# Side-chain swaps in a nanobody against a Bacteroidota plasmid stabilization protein

The target, a plasmid stabilization protein from Bacteroidota: MVKKKLPEIRWAQSAETSLRKAYQHIKETSVVNAENVKKTIIGMIDKLPENPQRYAVDKFKRNNPGNYRAFEKYNYRIAYKHTDKEIHILRIRHVRQEPLEY

The starting nanobody: EVQLVESGGGVVQPGGSLRLSCAASGFTISEHVMYWYRQAAGIERELIARIGIEGIYNYVDSVKGRFTISRDNSENTMYLQMNSLRAEDTGLYYCAAQRLSLTFSLNQRYWGQGTLVTVSS

Folding the sequences together gives this model.
Amino acid sequence: MVKKKLPEIRWAQSAETSLRKAYQHIKETSVVNAENVKKTIIGMIDKLPENPQRYAVDKFKRNNPGNYRAFEKYNYRIAYKHTDKEIHILRIRHVRQEPLEY
Amino acid sequence: EVQLVESGGGVVQPGGSLRLSCAASGFTISEHVMYWYRQAAGIERELIARIGIEGIYNYVDSVKGRFTISRDNSENTMYLQMNSLRAEDTGLYYCAAQRLSLTFSLNQRYWGQGTLVTVSS
């Protein structure tokens, strides 16, 4: 039986790029708000290893086998995939930005 | 310059306890996700404990209930209290910090040099 590991959090490059773009956009009007949004989203992601299934199965993931999930905060949708070994942060999207499905 | 320095490793009998320290300089630990990893000889580093920005803790199942991660923000130091030590806990223990500047990948870590823990009967 494979020994259970603490899931590592891994960020897809596209998700990192999206968070950076969101941060820079918000920073144009408020550095304090940009920092708060960044810290809150990273903090919510940091909690995922405790219960990777706490958020709903991602309705926008085509052919979802059940381990793609997402949550929304500050009008951003954060999509992730979870396995026993990792939580992969796949996508950060403003809720009005298309395409919705992936 | 960012530095992480581990200390507190040593030789201990099974069932014993050790407290590891990770002193940080060049950044404020309360503003970073902090980690303990361990590496047995010939094996990949294993994440064993995580303390989040808001004080959230996660542990690998094999240490849960035996190890406690904490930090003292006034001393800019993270700790790992290790109780009920077993032979399989032997290894080099590293502290690490998440890089939170968005100019770097969020997958990258700052690493310490490690402190050796030997559990032997």

The site combined the target's N-terminal loop and strand, through Trp11, with helices bearing Glu16 and the stretch from Lys38 to Glu50. The nanobody's framework lay against the loop and strand, CDR2 faced the area around target Lys47, and CDR3 reached from the strand onto the helices.

All structures and binding effects here were computed, and only experiments could confirm them. Each variant was made from the running best, initially the starting nanobody.

## The strand and its flanks

R50E, in CDR2, scored below the start. Binder Arg50 had hydrogen-bonded to the backbone of target Pro7 and rested against Ile9. With glutamate, the nanobody adopted a different pose, in which this residue bonded to target Ser30 and the Val32 backbone.

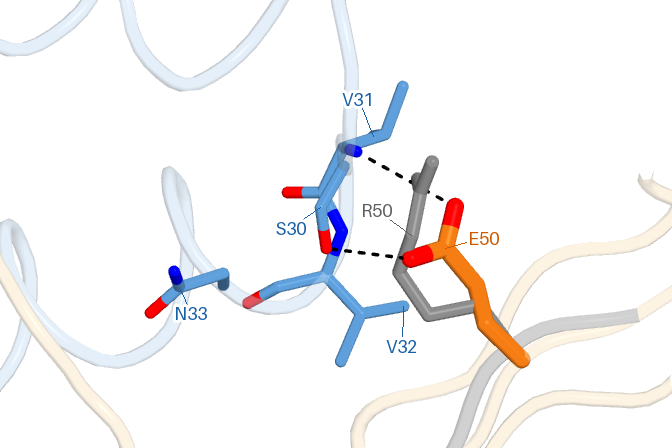
R50E near target Ser30, Val32 and Asn33, with the old binder laid onto the new pose (old side chain gray, new orange, target blue). Throughout, dashed lines are the polar contacts of just the one model drawn; the text follows the consensus of the predictions, so the two can differ.

The CDR3 swap N107M scored level with the start and was not kept. Binder Asn107 had touched target Arg10 and Trp11 and bonded to the latter's backbone. Methionine retained only the packing against Trp11, though added contacts from binder Ile56 and Leu106 may have compensated.

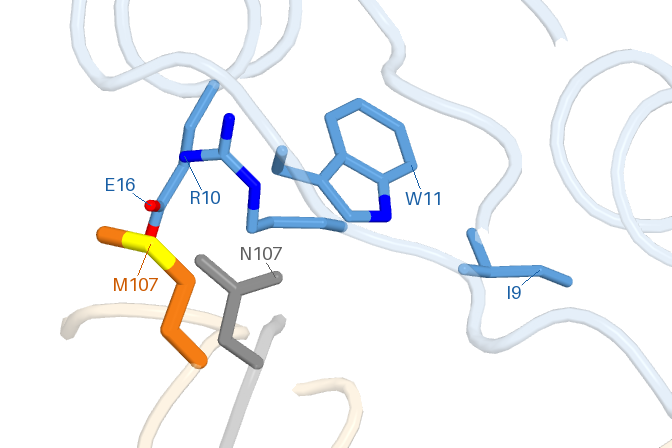
N107M beside target Arg10, Trp11 and Glu16.

R109I, also in CDR3, was predicted to bind more weakly than the start. Arginine had formed a salt bridge with target Glu8, whereas the shorter, uncharged isoleucine found no lasting partner.

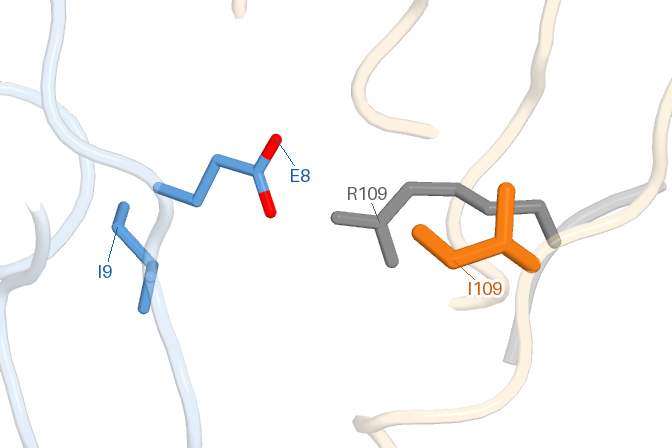
R109I beside target Glu8 and Ile9.

I56L/S105Y/L106S was a poorer predicted binder than the start. In CDR2, leucine still met target Lys47 and added Asp46. In CDR3, tyrosine traded serine's hydrogen bond to target Glu16 for packing, and binder Ser106 lost leucine's hold on target Trp11 and Glu16. The pose shifted too, and no single swap could be blamed.

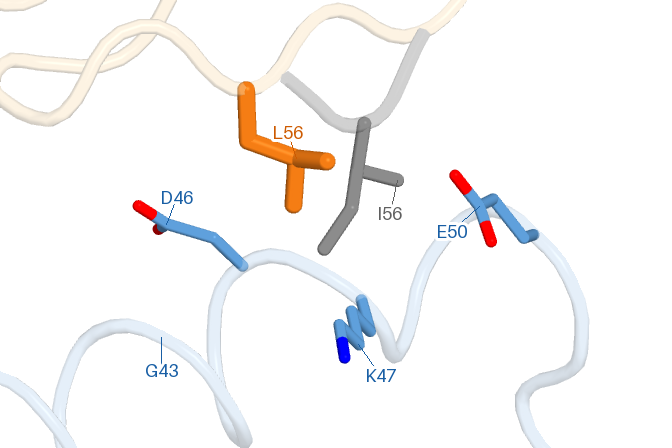
I56L beside target Gly43, Asp46 and Lys47.

## CDR3 and the surface around target Trp11

F104V scored above the start and became the running best. The CDR3 phenylalanine had made no persistent contact, and valine only grazed target Glu16, so the contacts did not explain the gain.

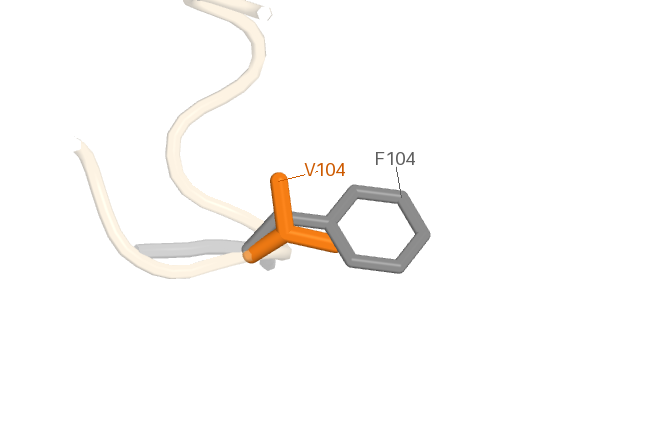
F104V, with no target residue near enough to be drawn.

With N107L, predicted binding was about unchanged, and the running best stood. Leucine gave up asparagine's bond to the backbone of target Trp11 and merely brushed Trp11 and Gln13. As with methionine, that bond appeared dispensable.

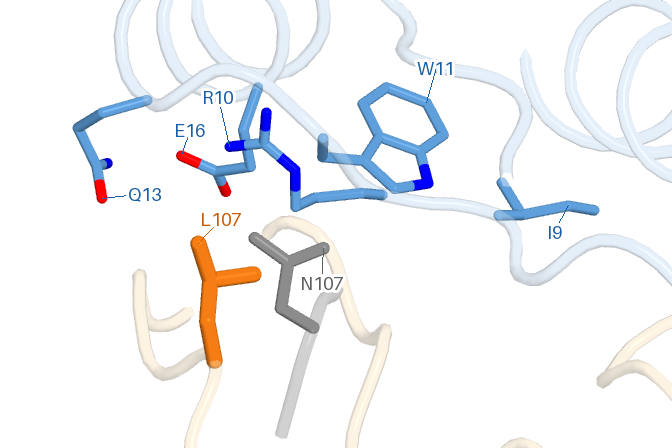
N107L among target Arg10, Trp11 and Gln13.

The R109Y variant scored below the running best. Here arginine had only skimmed target Glu8 and Ile9. Tyrosine skimmed Ile9 alone, and framework Tyr37 lost its hydrogen bond to target Glu8. Together with R109I, this suggested that a positive charge near that glutamate helped even without a firm salt bridge.

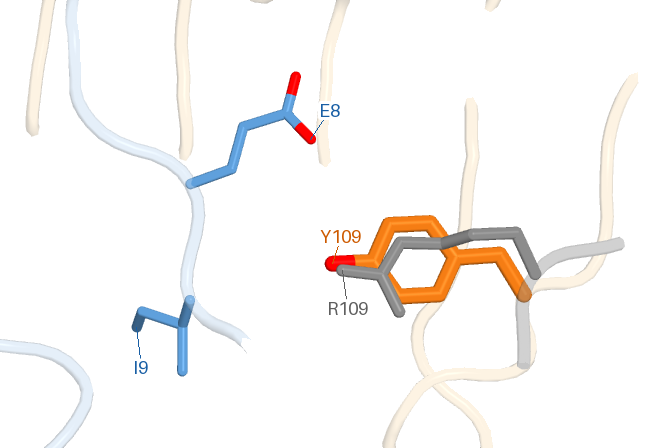
R109Y next to target Glu8 and Ile9.

R50V/L100E/L106G scored far below the running best. No reliable pose emerged, so the new contacts were unknown. In the running best, binder Arg50 had bonded to the backbone of target Asp46, and the two CDR3 leucines had covered target Ile42 and Trp11. A carboxylate and a glycine would plausibly serve those nonpolar surfaces poorly.

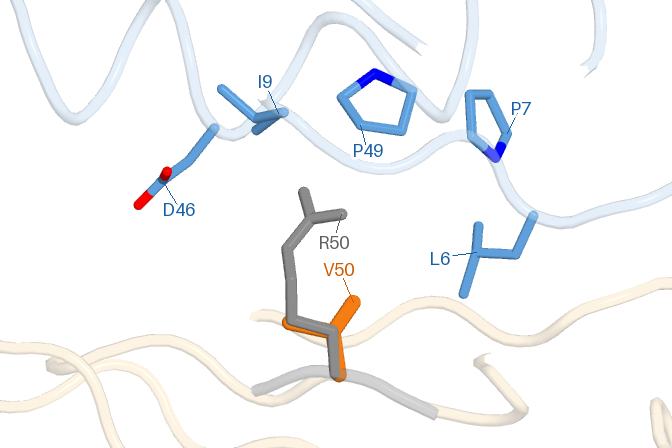
R50V laid onto the earlier design's pose, near target Pro7, Asp46 and Pro49.

L106A gave a poorer predicted binder than the running best. Alanine still touched target Trp11 and kept the main-chain hydrogen bond to target Glu16, but binder Asn107 no longer packed against the tryptophan. Leucine's bulk probably filled this corner better than a methyl group could.

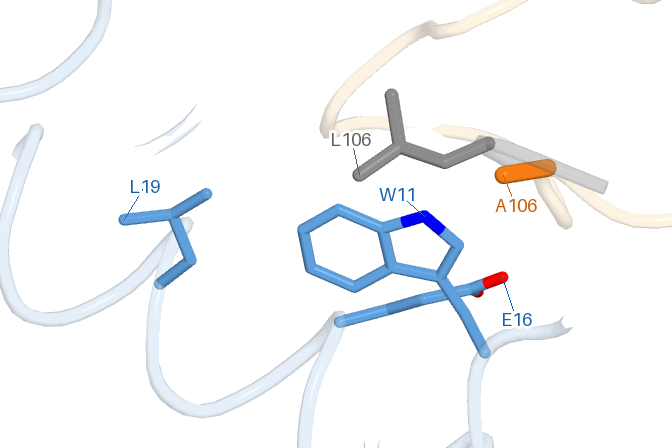
L106A beside target Trp11, Glu16 and Leu19.

## The helical faces

Y57H, in CDR2, was predicted to bind more tightly and joined F104V in the running best. Both rings made only glancing contact with target Glu50. Any benefit may have been indirect, since binder Ile53 now leaned on target Lys39 and binder Asp61 formed a salt bridge with target Lys4.

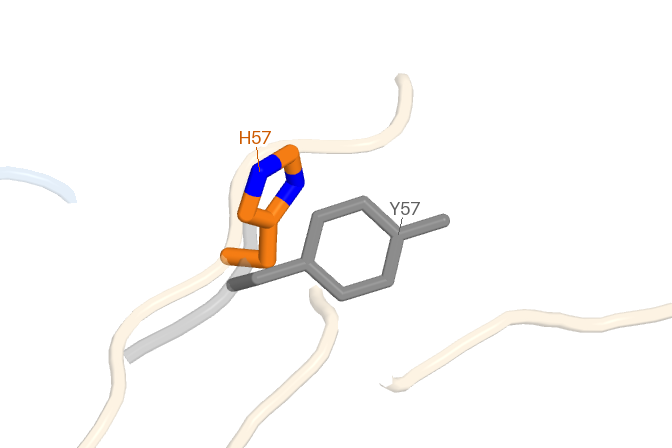
Y57H, with no target residue within drawing distance.

I56R/Y59F/L100D was a far poorer predicted binder than the running best. Binder Ile56 had lain across target Gly43, Asp46 and Lys47, and arginine put a positive charge beside that lysine. Binder positions 59 and 100 also lost their backbone hydrogen bonds to target Glu50 and Lys38, respectively. Repulsion probably contributed, but its share could not be separated.

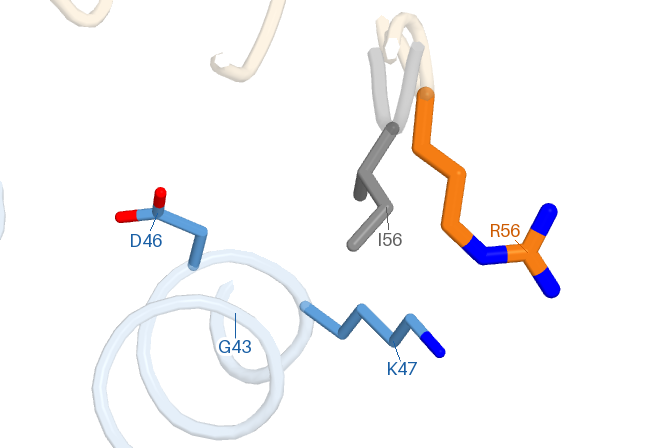
I56R facing target Gly43, Asp46 and Lys47.

S105D was predicted to bind far more weakly than the running best. The serine hydroxyl had hydrogen-bonded to target Glu16, whereas aspartate set one carboxylate against another. The likely repulsion seemed to unsettle more of CDR3, because binder Leu100 lost its backbone bond to target Lys38.

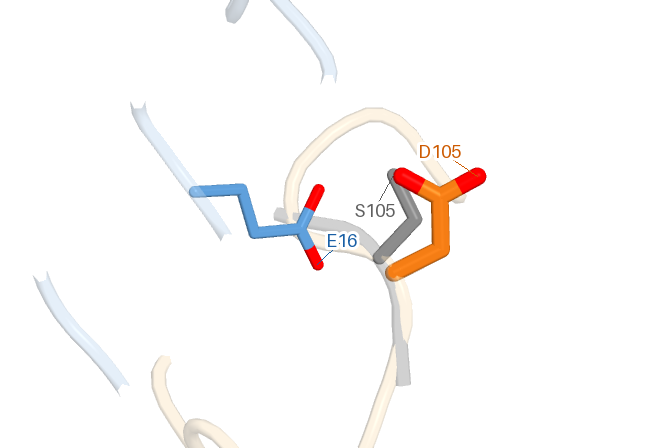
S105D next to target Glu16.

I53T/H57Y/R99F scored above the running best, and all three swaps were carried forward. In CDR2, threonine eased away from target Lys39, while the restored tyrosine settled on target Asp46 and Lys47 in place of binder Ile56. CDR3 position 99 had no stable contact before or after. Elsewhere, binder Glu54 gained a salt bridge to target Lys47, and binder Asn58 and Leu102 gained hydrogen bonds to target Asp46 and Arg20, respectively. This reseating may explain the gain, although no one swap could be credited.

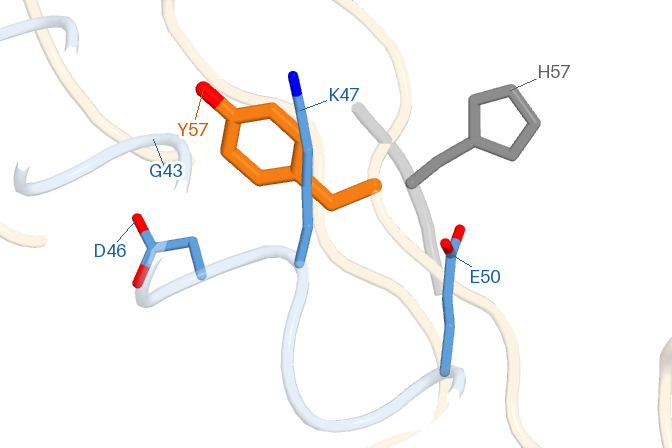
H57Y beside target Asp46, Lys47 and Glu50.

Y57I made little difference to predicted binding and was not retained. Isoleucine left target Asp46 and Lys47 and just reached Glu50, while binder Ile56 returned to the vacated patch. Either neighbor could apparently cover it.

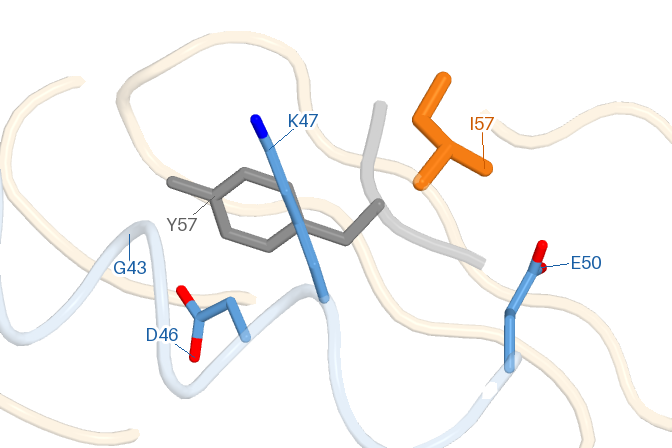
Y57I near target Asp46, Lys47 and Glu50.

## CDR2 between helix and strand

The R50K/E54D/Y57W variant scored far below the running best. Lysine paired with target Asp46 instead of following arginine to Pro7 and Ile9. The shorter aspartate lost the salt bridge to target Lys47, tryptophan found no steady partner, and framework packing against target Glu8 disappeared. Each swap was chemically conservative, yet together they did not preserve the interface.

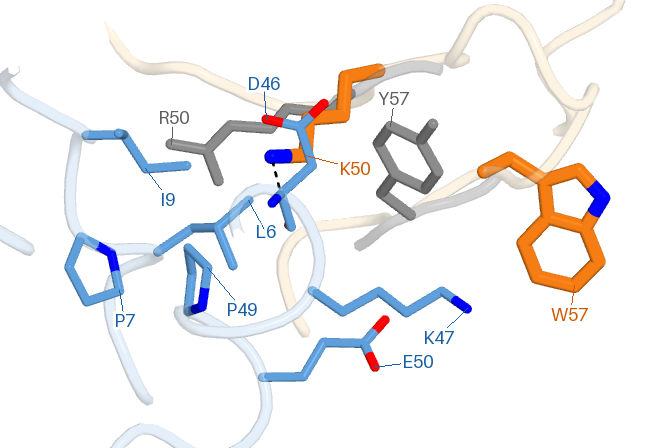
R50K and Y57W with target Pro7, Ile9, Asp46 and Lys47.

For N58H, the prediction was weaker binding than the running best. Histidine kept asparagine's packing against target Leu6 and Glu50 but lost its bond to the Asp46 backbone. Binder Glu54 also lost its salt bridge, suggesting that the ring disturbed the seating of CDR2.

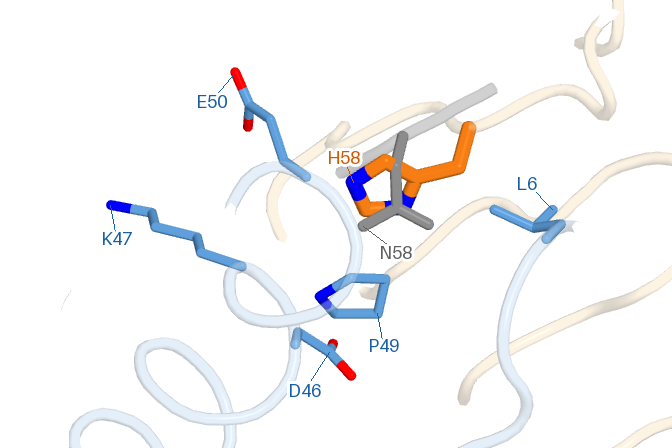
N58H among target Leu6, Asp46 and Glu50.

E54G/Y59D/N107G was a much poorer predicted binder than the running best, and could not be placed on the target with confidence. The swaps removed side chains that had bonded to target Lys47 and the Trp11 backbone, along with a tyrosine that had brushed target Leu6. The glycines may also have loosened both loops.

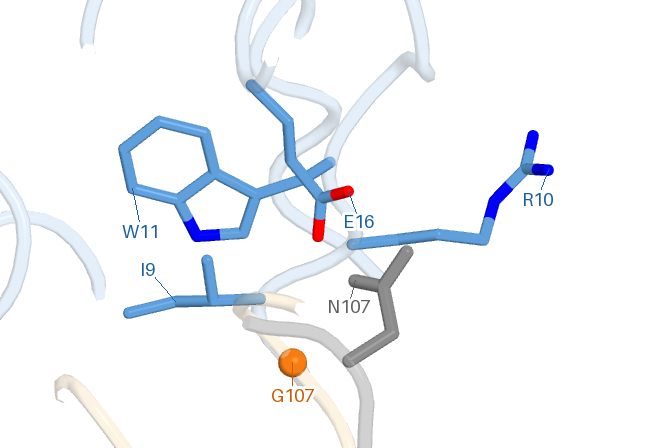
N107G with target Arg10, Trp11 and Glu16.

R50Q scored on a par with the running best, which stayed in place. Glutamine gave up the contacts with target Pro7 and Ile9 and only grazed Asp46, so neither arginine's charge nor its hydrogen bond seemed essential.

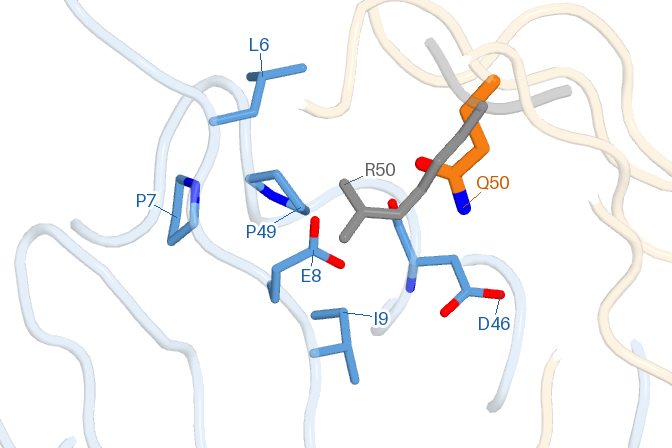
R50Q near target Pro7, Ile9 and Asp46.

R50W was predicted to bind much more weakly than the running best, and yielded no trustworthy pose. Arginine had reached target Pro7 and Ile9 with a flexible chain. Since glutamine was tolerated, the rigid bulk of the indole was a likelier cause than the lost charge.

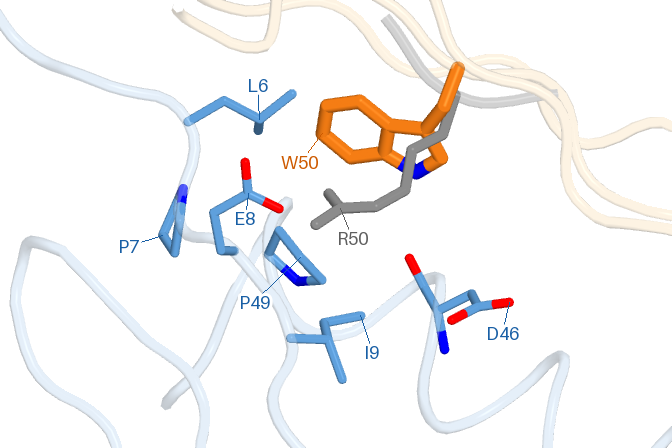
R50W laid onto the earlier design's pose, beside target Pro7, Ile9 and Asp46.

## The whole interface

The best design overall carried I53T/R99F/F104V, with binder position 57 back at its original tyrosine. It scored far above the start, and its interface was predicted with confidence.

Its sequence: EVQLVESGGGVVQPGGSLRLSCAASGFTISEHVMYWYRQAAGIERELIARIGTEGIYNYVDSVKGRFTISRDNSENTMYLQMNSLRAEDTGLYYCAAQFLSLTVSLNQRYWGQGTLVTVSS

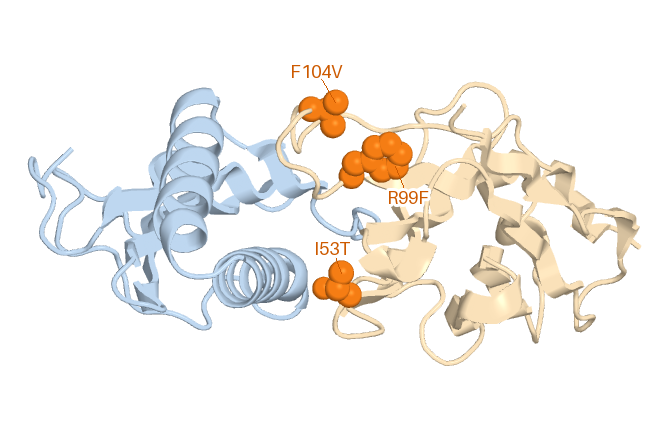
The final complex, with the target pale blue, the binder pale orange and the side chains of I53T/R99F/F104V as orange spheres.

The predictions favored a CDR3 with a small hydrogen-bond donor at 105 facing target Glu16, a bulky aliphatic residue at 106 against target Trp11, and arginine at 109 near target Glu8. Binder Leu100 and Leu102 covered the helices, and framework Tyr37, Leu47 and Val60 held the target's N-terminal segment, though none of these was tested alone. In CDR2, the favored arrangement had asparagine at 58, glutamate at 54 near target Lys47, and nonpolar packing from 56 or 57. Binder position 50 accepted arginine or glutamine, and 107 accepted asparagine, methionine or leucine. The retained swaps themselves made little direct contact with the target.

The predictions disfavored aspartate at binder position 105, glutamate or tryptophan at 50, histidine at 58, a smaller residue at 106 and an uncharged one at 109. A positive charge at 56 and acids at 100 also looked unfavorable, but were seen only alongside other swaps.